# Side-chain replacements in a minibinder against 4-diphosphocytidyl-2C-methyl-D-erythritol synthase

The target is 4-diphosphocytidyl-2C-methyl-D-erythritol synthase from *Ferrimonas balearica*.

Target sequence: MAPVTALLMAAGQSSRFGSNKLLATLDGQPLIQRSLSALKSVLGRQVLVVLGHDADKLIPLLGDTPYLVAPDHEQGLGHSIAAGVSAVAGDTQAIMVALADQAAVNEHDYCALVDRYLTDGQPVCARYDGHLGVPAIFPRCLYSRLMMTNGDRGARMWLSALPRLHKLDMPNAALDIDTPADLRRLAQPSPEPHTLLARVRQRSKLWR

Starting minibinder sequence: QTKEEIEEKQKDFMKRYKKAFKFALKQIPKSKRKKFIKEKKKAAKEFKKTGDPEGLEELLDKLLAVMDEDIELREKEANQ

The two are predicted to dock like this:
């Protein structure tokens, strides 16, 4: 059973572009590929992409990464999260929920969440703009609450009530990336991908 | 909102609720499950009648609390 599996949420449409923002390129790379690459550098093959709107256009961009098309994706993010949770719940000890359109969130941010989770097995969430939210890691005991979440607002209400929640300041999670200048202004150097993956694997062994 | 839209939202809530309830129910001892199943049937009937999900939400919270207690007990036993 994997220690952490990520759900990369890519099921909605971006209302701000009039078309799917995840297909737009930034410095020559589609936004979905930037987000996916950041997750895979930390979690390797333990990533499932949850698609909906424009799934036929996004599938070619995923390489060999597993995906599902959420059957009720038009009913909101919560339905898509529930579908993803149901698909991986039997195979993982914890689920990371990440949004593909949070393109400023990088490998270092995801690695910090995983490292914190592996310290004591408690849930970890991002803190930004005075809010708690995703990306976040949810242990098995929280999967049912994930299935009932109605998007960001619902998760914030019950996240803040958790007695043992780690909160990581993550300003990159708050950033709207609408232009290449937005992304370049906020880009940070990241560790090499193989180093991040090796560090995650070593820490999971220590918890055995 | 139309009557059809209201009915669709209620069906959607129950679809998600059933999945979450089933997952949590499997995480508690079998001896405790029958009580929650019985109470779910009662609360679901009230939800269909009134549209108010409060009873179902409270029941799921109680079920999750039992699940949390059982996980903590198993962790103590594994650490001894």
């Amino acid at each position: 059973m994997a220690p952490v599996t990520a759900l990369l949420m890519a099921a909605g449409q971006s209302s701000r572009f009039g078309s799917n923002k995840l297909l737009a390129t930034l410095d020559g790379q589609p936004l979905i590929q930037r987000s996916l690459s950041a997750l895979k550098s930390v979690l390797g093959r333990q990533v499932l992409v949850v698609l909906g709107h424009d799934a036929d256009k996004l599938i070619p961009l995923l390489g060999d990464t597993p995906y599902l098309v959420a059957p009720d994706h038009e009913q909101g993010l919560g339905h898509s999260i529930a579908a993803g949770v149901s698909a991986v719940a039997g195979d993982t000890q914890a689920i990371m929920v990440a949004l593909a359109d949070q393109a400023a969130v990088n490998e270092h941010d995801y690695c910090a969440l995983v490292d914190r989770y592996l310290t004591d097995g408690q849930p970890v969430c991002a803190r930004y703009d005075g809010h708690l939210g995703v990306p976040a890691i949810f242990p098995r005991c929280l999967y049912s609450r994930l299935m009932m979440t109605n998007g960001d607002r619902g998760a914030r209400m019950w996240l803040s009530a958790l007695p043992r929640l780690h909160k990581l300041d993550m300003p990159n999670a708050a950033l709207d990336i609408d232009t290449p200048a937005d992304l370049r202004r906020l880009a940070q150097p990241s560790p090499e991908p193989h180093t991040l993956l090796a560090r995650v694997r070593q820490r999971s062994k220590l918890w055995r | 909102q139309t009557k059809e839209e209201i009915e669709e939202k209620q069906k959607d809530f129950m679809k998600r609720y059933k999945k979450a309830f089933k997952f949590a129910l499997k995480q508690i001892p079998k001896s405790k499950r029958k009580k929650f199943i019985k109470e779910k049937k009662k609360a679901a009937k009230e939800f269909k009648k009134t549209g108010d999900p409060e009873g179902l939400e409270e029941l799921l919270d109680k079920l999750l609390a039992v699940m949390d207690e059982d996980i903590e007990l198993r962790e103590k036993e594994a650490n001894q």

All structures and outcomes here are computed predictions, and none has been tested experimentally.

## Asp61Glu

With Asp61Glu, predicted binding improves relative to the reference, meaning the best design so far, here the starting sequence. The start has no reliable placement on the target, and the new Glu61, in binder helix 3, makes no consistent contact. Glutamate carries the same charge one methylene farther out, but the contacts do not explain the gain. This mutant becomes the reference.

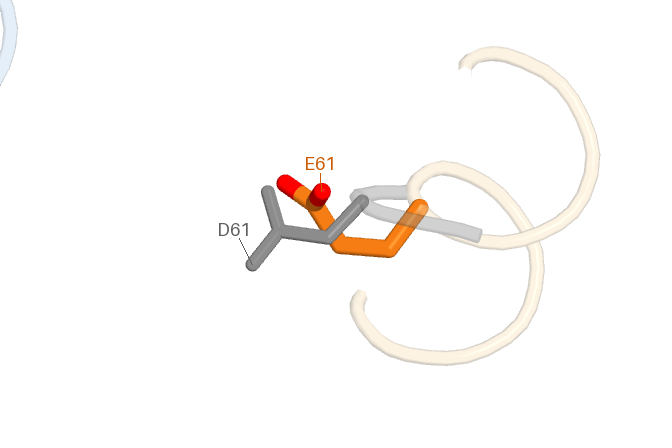
Asp61Glu, with the old side chain gray and the new one orange; target residues, blue in close-ups, are too distant to be drawn here. Dashes in these pictures mark polar contacts in a single prediction; only those that persist from model to model count as bonds in the text.

## Ala43Leu

Against this target, the Ala43Leu mutant is predicted to bind about as well as the reference. Neither side chain at this helix 2 position stays in touch with the target, so the extra hydrophobic bulk has no partner there. Binder Arg16 loses its hydrogen bond to target Asn150, at no evident cost. The reference keeps Ala43.

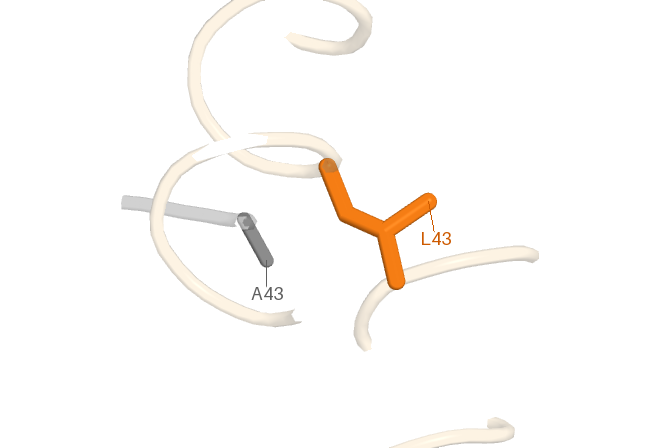
Ala43Leu, with no target residue near enough to be drawn.

## Met67Gln

Once Met67Gln is made, the modelled interaction is greatly strengthened. In binder helix 3, methionine rests against target Cys141. Glutamine keeps that contact and adds a hydrogen bond to the Cys141 backbone, while binder Ile71, a turn along, settles against the same cysteine. An amide of similar reach probably fixes the helix more precisely than the thioether can. Gln67 joins Glu61 in the reference.

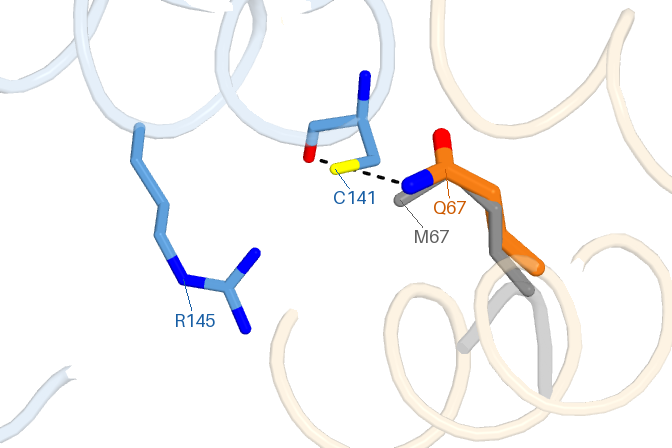
Met67Gln beside target Cys141 and Arg145.

## Glu8Ala + Arg16Met + Tyr17Phe + Lys19His

With Glu8Ala + Arg16Met + Tyr17Phe + Lys19His, all in helix 1, predicted binding deteriorates sharply from the reference, and the binder can no longer be placed reliably.

Binder Arg16 normally lies against target His79 and Met148, hydrogen bonding to Asn150 and the backbone of Met147, Met148 and Thr149. Binder Tyr17 also meets target Met148, Lys19 only grazes target Ser86 and Met147, and Glu8 has no lasting partner. Methionine lacks arginine's hydrogen bond donors, which makes it a suspect, but the replacements cannot be separated. None is kept.

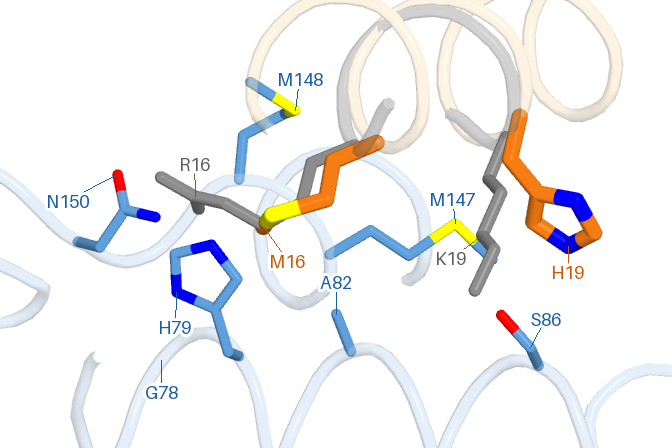
Arg16Met + Lys19His near target His79, Ser86, Met147, Met148 and Asn150.

## Phe23Trp

The Phe23Trp mutant is a worse predicted binder than the reference. Phe23, in binder helix 1, sits among target Ala89, Arg140, Tyr143 and Met147. The indole adds a hydrogen bond to the Arg140 backbone but gives up Met147. Binder Asp12 also leaves target His79, and binder Arg16 loses its bond to the target Thr149 backbone. The larger ring seems to shift the helix, costing more than the new bond returns. Phe23 stays.

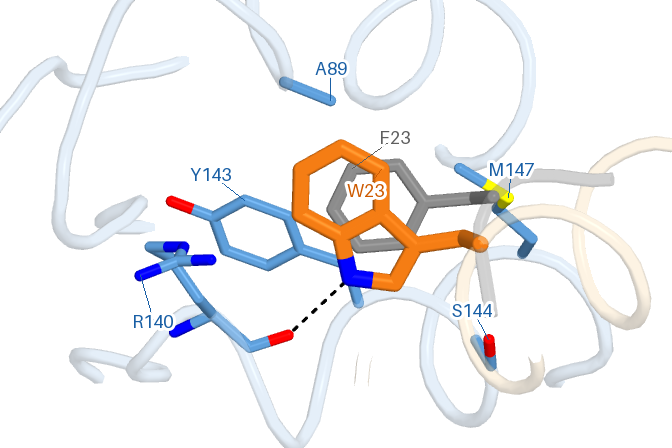
Phe23Trp among target Ala89, Arg140, Tyr143, Ser144 and Met147.

## Leu64Phe

Once Leu64Phe is made, the computed interaction is badly undermined. Leu64, in binder helix 3, leans on target Arg145, and phenylalanine touches Ser144 as well. However, binder Ala20 loses its backbone hydrogen bond to that serine, and binder Phe23 parts from target Arg140. The ring may be crowding the surface that helix 1 needs, and Leu64 is retained.

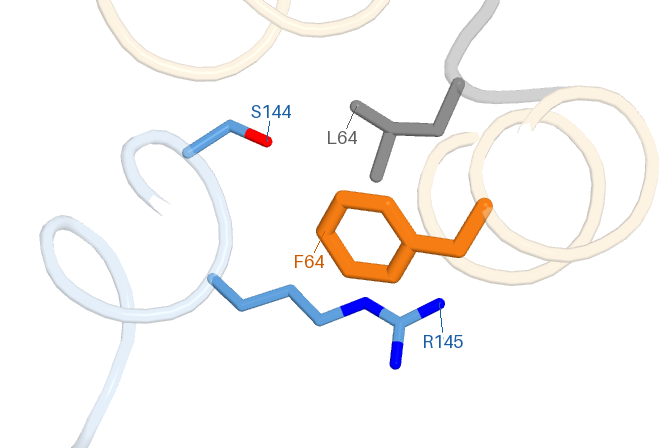
Leu64Phe beside target Ser144 and Arg145.

## Leu64Val

With Leu64Val, expected binding falls far below that of the reference. The shorter side chain touches target Cys141 instead of Arg145. Binder Gln27 gains a hydrogen bond to target Arg140, but binder Phe23 loses that arginine, Asp12 loses target His79, and Arg16 loses its bond to target Asn150. Since both a larger and a smaller hydrophobe disturb helix 1, leucine's shape probably helps seat both helices. The reference stands.

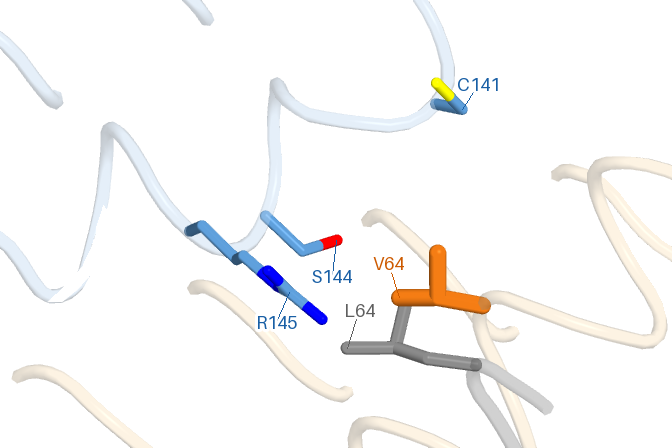
Leu64Val with target Cys141, Ser144 and Arg145.

## Gln67Asn

Against the target, the Gln67Asn mutant is predicted to be a much worse binder than the reference, with no dependable bound arrangement. Asparagine keeps the amide but is a methylene shorter, presumably too short to lie against target Cys141 and bond to its backbone as glutamine does. Gln67 stays.

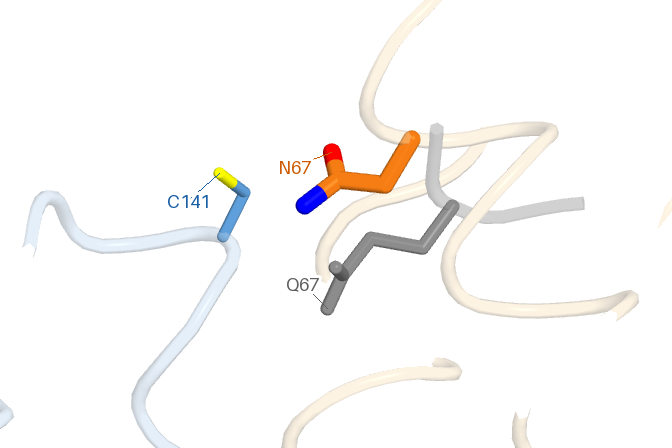
Gln67Asn next to target Cys141.

## Ala20Ile

Once Ala20Ile is made, the predicted interaction is severely weakened and the binder's position becomes uncertain. Ala20, in binder helix 1, nestles against target Ser144, Met147 and Met148, close enough for its own backbone to hydrogen bond with Ser144. So tight an approach probably leaves room for a methyl group but not for a bulky, beta-branched side chain. Alanine is kept.

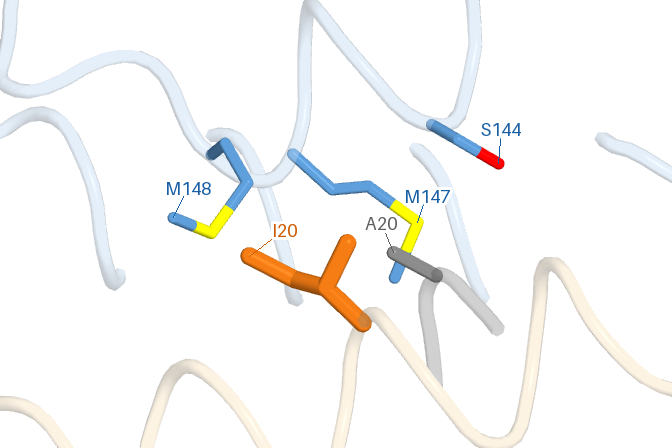
Ala20Ile facing target Ser144, Met147 and Met148.

## Phe13Val + Tyr17Val + Leu64Trp + Gln67Phe

With Phe13Val + Tyr17Val + Leu64Trp + Gln67Phe, modelled binding deteriorates greatly relative to the reference, and no convincing complex emerges. Helix 1 gives up the aromatic rings that cover target Met148. Helix 3 receives large rings where it met target Arg145 and Cys141, and loses the amide that bonded to the Cys141 backbone. Any of these could contribute, and the whole set is dropped.

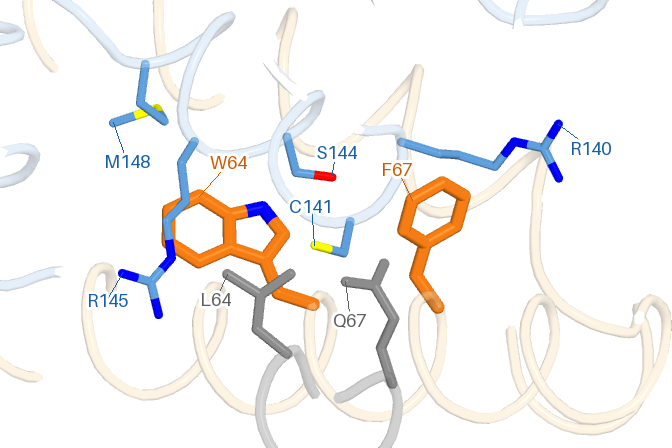
Leu64Trp + Gln67Phe near target Arg140, Cys141, Ser144, Arg145 and Met148.

## Arg16Lys + Tyr17Leu + Ala20Ile + Glu61Ala

The Arg16Lys + Tyr17Leu + Ala20Ile + Glu61Ala mutant is expected to bind far less well than the reference, and it has no trustworthy placement.

Lysine keeps the charge of binder Arg16 without its broad fan of donors, and leucine replaces a ring that lay on target Met148. Binder Glu61 forms a salt bridge with target Arg145 in the current reference, which alanine cannot do. Ala20Ile is already very damaging alone, so this mutant says little about the other three replacements. The reference is unchanged.

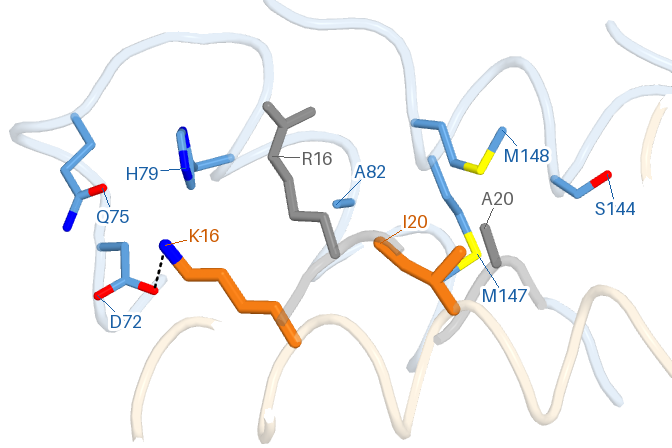
Arg16Lys + Ala20Ile with target residues including His79, Ser144, Met147 and Met148.

## Phe23Val

Once Phe23Val is made, the modelled interaction is heavily undermined. Valine still touches target Ala89, Tyr143 and Met147, but not Arg140. Binder Gln27 now lies against that arginine and bonds to its backbone, while binder Gln67 loses its hydrogen bond to target Cys141. Together with the tryptophan result, this suggests a site sized for a phenyl ring. Phe23 remains.

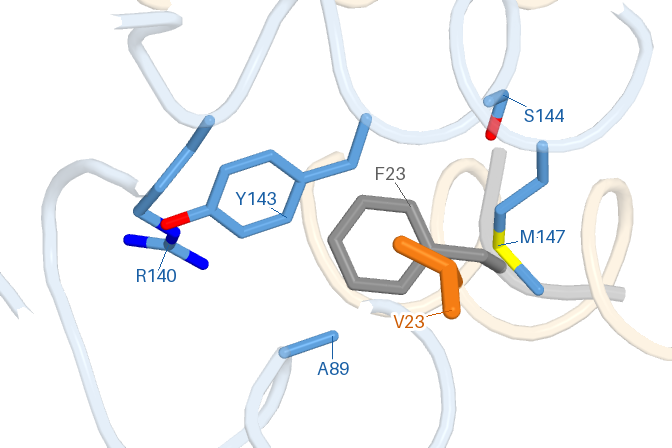
Phe23Val among target Ala89, Arg140, Tyr143, Ser144 and Met147.

## Arg16Pro + Leu64Arg + Gln67Val + Ile71Val

With Arg16Pro + Leu64Arg + Gln67Val + Ile71Val, predicted binding drops steeply from the reference, leaving the binding mode unresolved. Proline removes the side-chain hydrogen bonds of binder Arg16 and may distort helix 1. Binder Arg64 brings a positive charge to a position that faced target Arg145, and the valines shorten the side chains that met target Cys141. The loss cannot be assigned to any one replacement, and none goes forward.

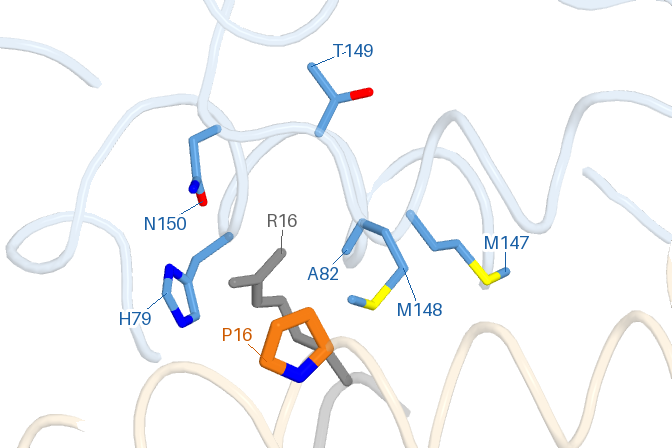
Arg16Pro near target His79, Met147, Met148, Thr149 and Asn150.

## Leu64Gln

Against this target, the Leu64Gln mutant is a poorer predicted binder than the reference. Locally it looks attractive: glutamine touches target Cys141, Leu142 and Arg145 and hydrogen bonds to the arginine. Binder Leu60 and Glu61 also gain packing against target Ser144 and Arg145, respectively.

In helix 1, however, binder Asp12 leaves target His79, Arg16 loses its bond to target Asn150, and the Ala20 backbone loses its bond to target Ser144. The penalty is milder than with phenylalanine or valine, but the helix 1 losses again appear to outweigh the gains. Leu64 stays.

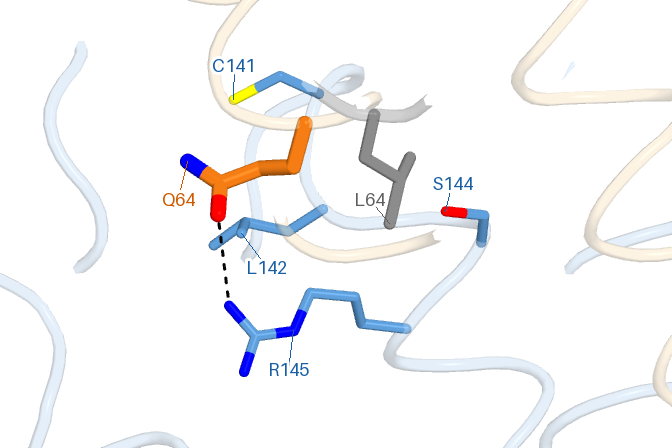
Leu64Gln with target Cys141, Leu142, Ser144 and Arg145.

## Gln67Leu

Once Gln67Leu is made, the computed interaction is much weaker, and the binder finds no well-defined seat. Leucine cannot supply glutamine's hydrogen bond to the target Cys141 backbone. Methionine lacks that bond too yet still docks, so leucine's shorter, branched shape is probably a further handicap. The reference keeps glutamine.

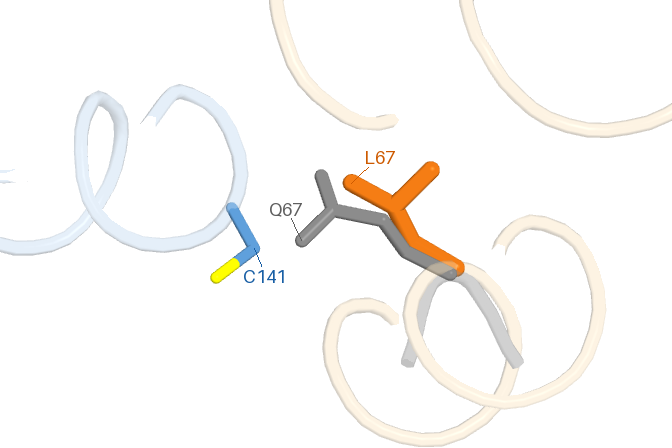
Gln67Leu next to target Cys141.

## Gln67His

With Gln67His, expected binding deteriorates greatly relative to the reference, and the complex is no longer reliably defined. Histidine can donate a hydrogen bond, but its rigid ring may be unable to present the donor to the target Cys141 backbone as glutamine does. Polarity alone seems insufficient, and Gln67 is retained.

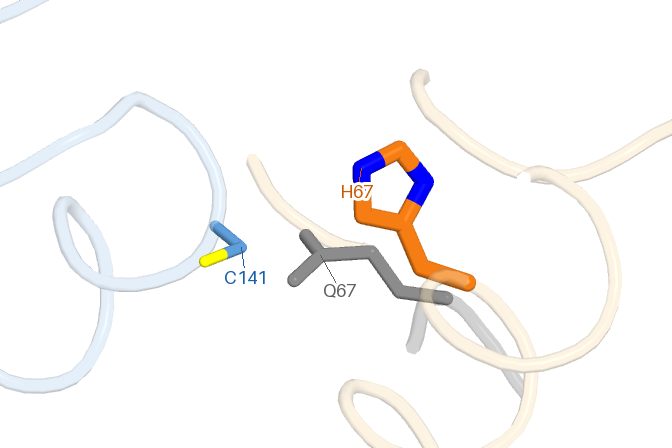
Gln67His next to target Cys141.

## Glu8Ala + Lys22Asp + Asp68Gln + Ile71Leu

The Glu8Ala + Lys22Asp + Asp68Gln + Ile71Leu mutant is predicted to be a better binder than the reference. Positions 8 and 22, in binder helix 1, have no persistent target contact before or after. In helix 3, Asp68Gln trades a salt bridge with target Arg145 for a glancing touch on Cys141, and Leu71 rests on that cysteine as isoleucine did.

These contacts do not account for the gain. Glutamine and leucine generally favor helices more than the residues they replace, which might help, but no replacement can be credited individually. All four are carried forward.

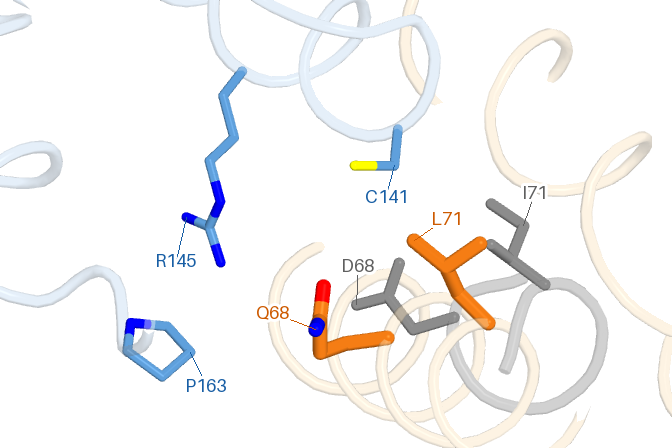
Asp68Gln + Ile71Leu with target Cys141, Arg145 and Pro163.

## The final design

That last mutant is the best overall, carrying Glu8Ala + Lys22Asp + Asp61Glu + Met67Gln + Asp68Gln + Ile71Leu. It is predicted to bind far better than the start, through a confidently modelled interface on binder helices 1 and 3.

Final sequence: QTKEEIEAKQKDFMKRYKKAFDFALKQIPKSKRKKFIKEKKKAAKEFKKTGDPEGLEELLEKLLAVQQEDLELREKEANQ

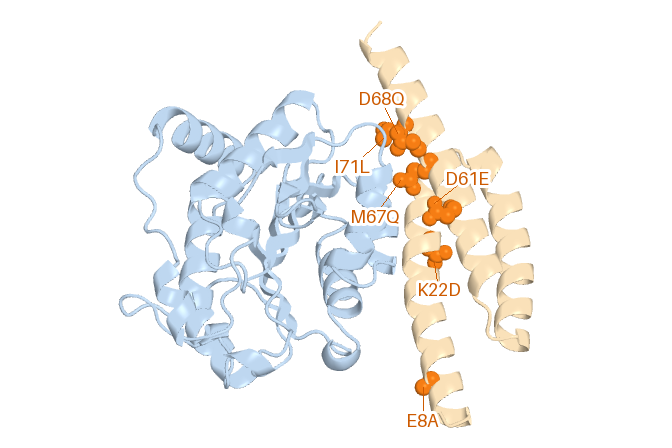
The whole final complex, with the target pale blue, the binder pale orange and side chains that differ from the start as orange spheres.

## What this target wants from a binder

The predictions favor a pair of helices fitted closely around the target stretch from Arg140 to Thr149. On binder helix 1, they favor a small alanine at 20, against target Ser144, and phenylalanine at 23, among target Ala89, Arg140, Tyr143 and Met147. Binder Arg16 bonds to the target backbone at Met147 and Thr149, while binder Phe13 and Tyr17 cover target Met148. Positions 13, 16 and 17 change only in combinations, so their individual requirements are less certain.

On binder helix 3, the clearest preference is glutamine at 67, whose flexible side chain brings an amide to the target Cys141 backbone. Leucine at 64 and glutamate at 61 engage target Arg145, by packing and a salt bridge respectively. Binder Leu71 adds hydrophobic contact with target Cys141, and binder Glu75, never varied, pairs with target Arg164.

The predictions argue against bulk at binder position 20, larger or smaller hydrophobes at 23 and 64, and shorter, nonpolar or ring-bearing side chains at 67. They also warn against judging a replacement by its own new contacts: Trp23 and Gln64 each add a hydrogen bond, yet both disturb helix 1 contacts and lower predicted binding.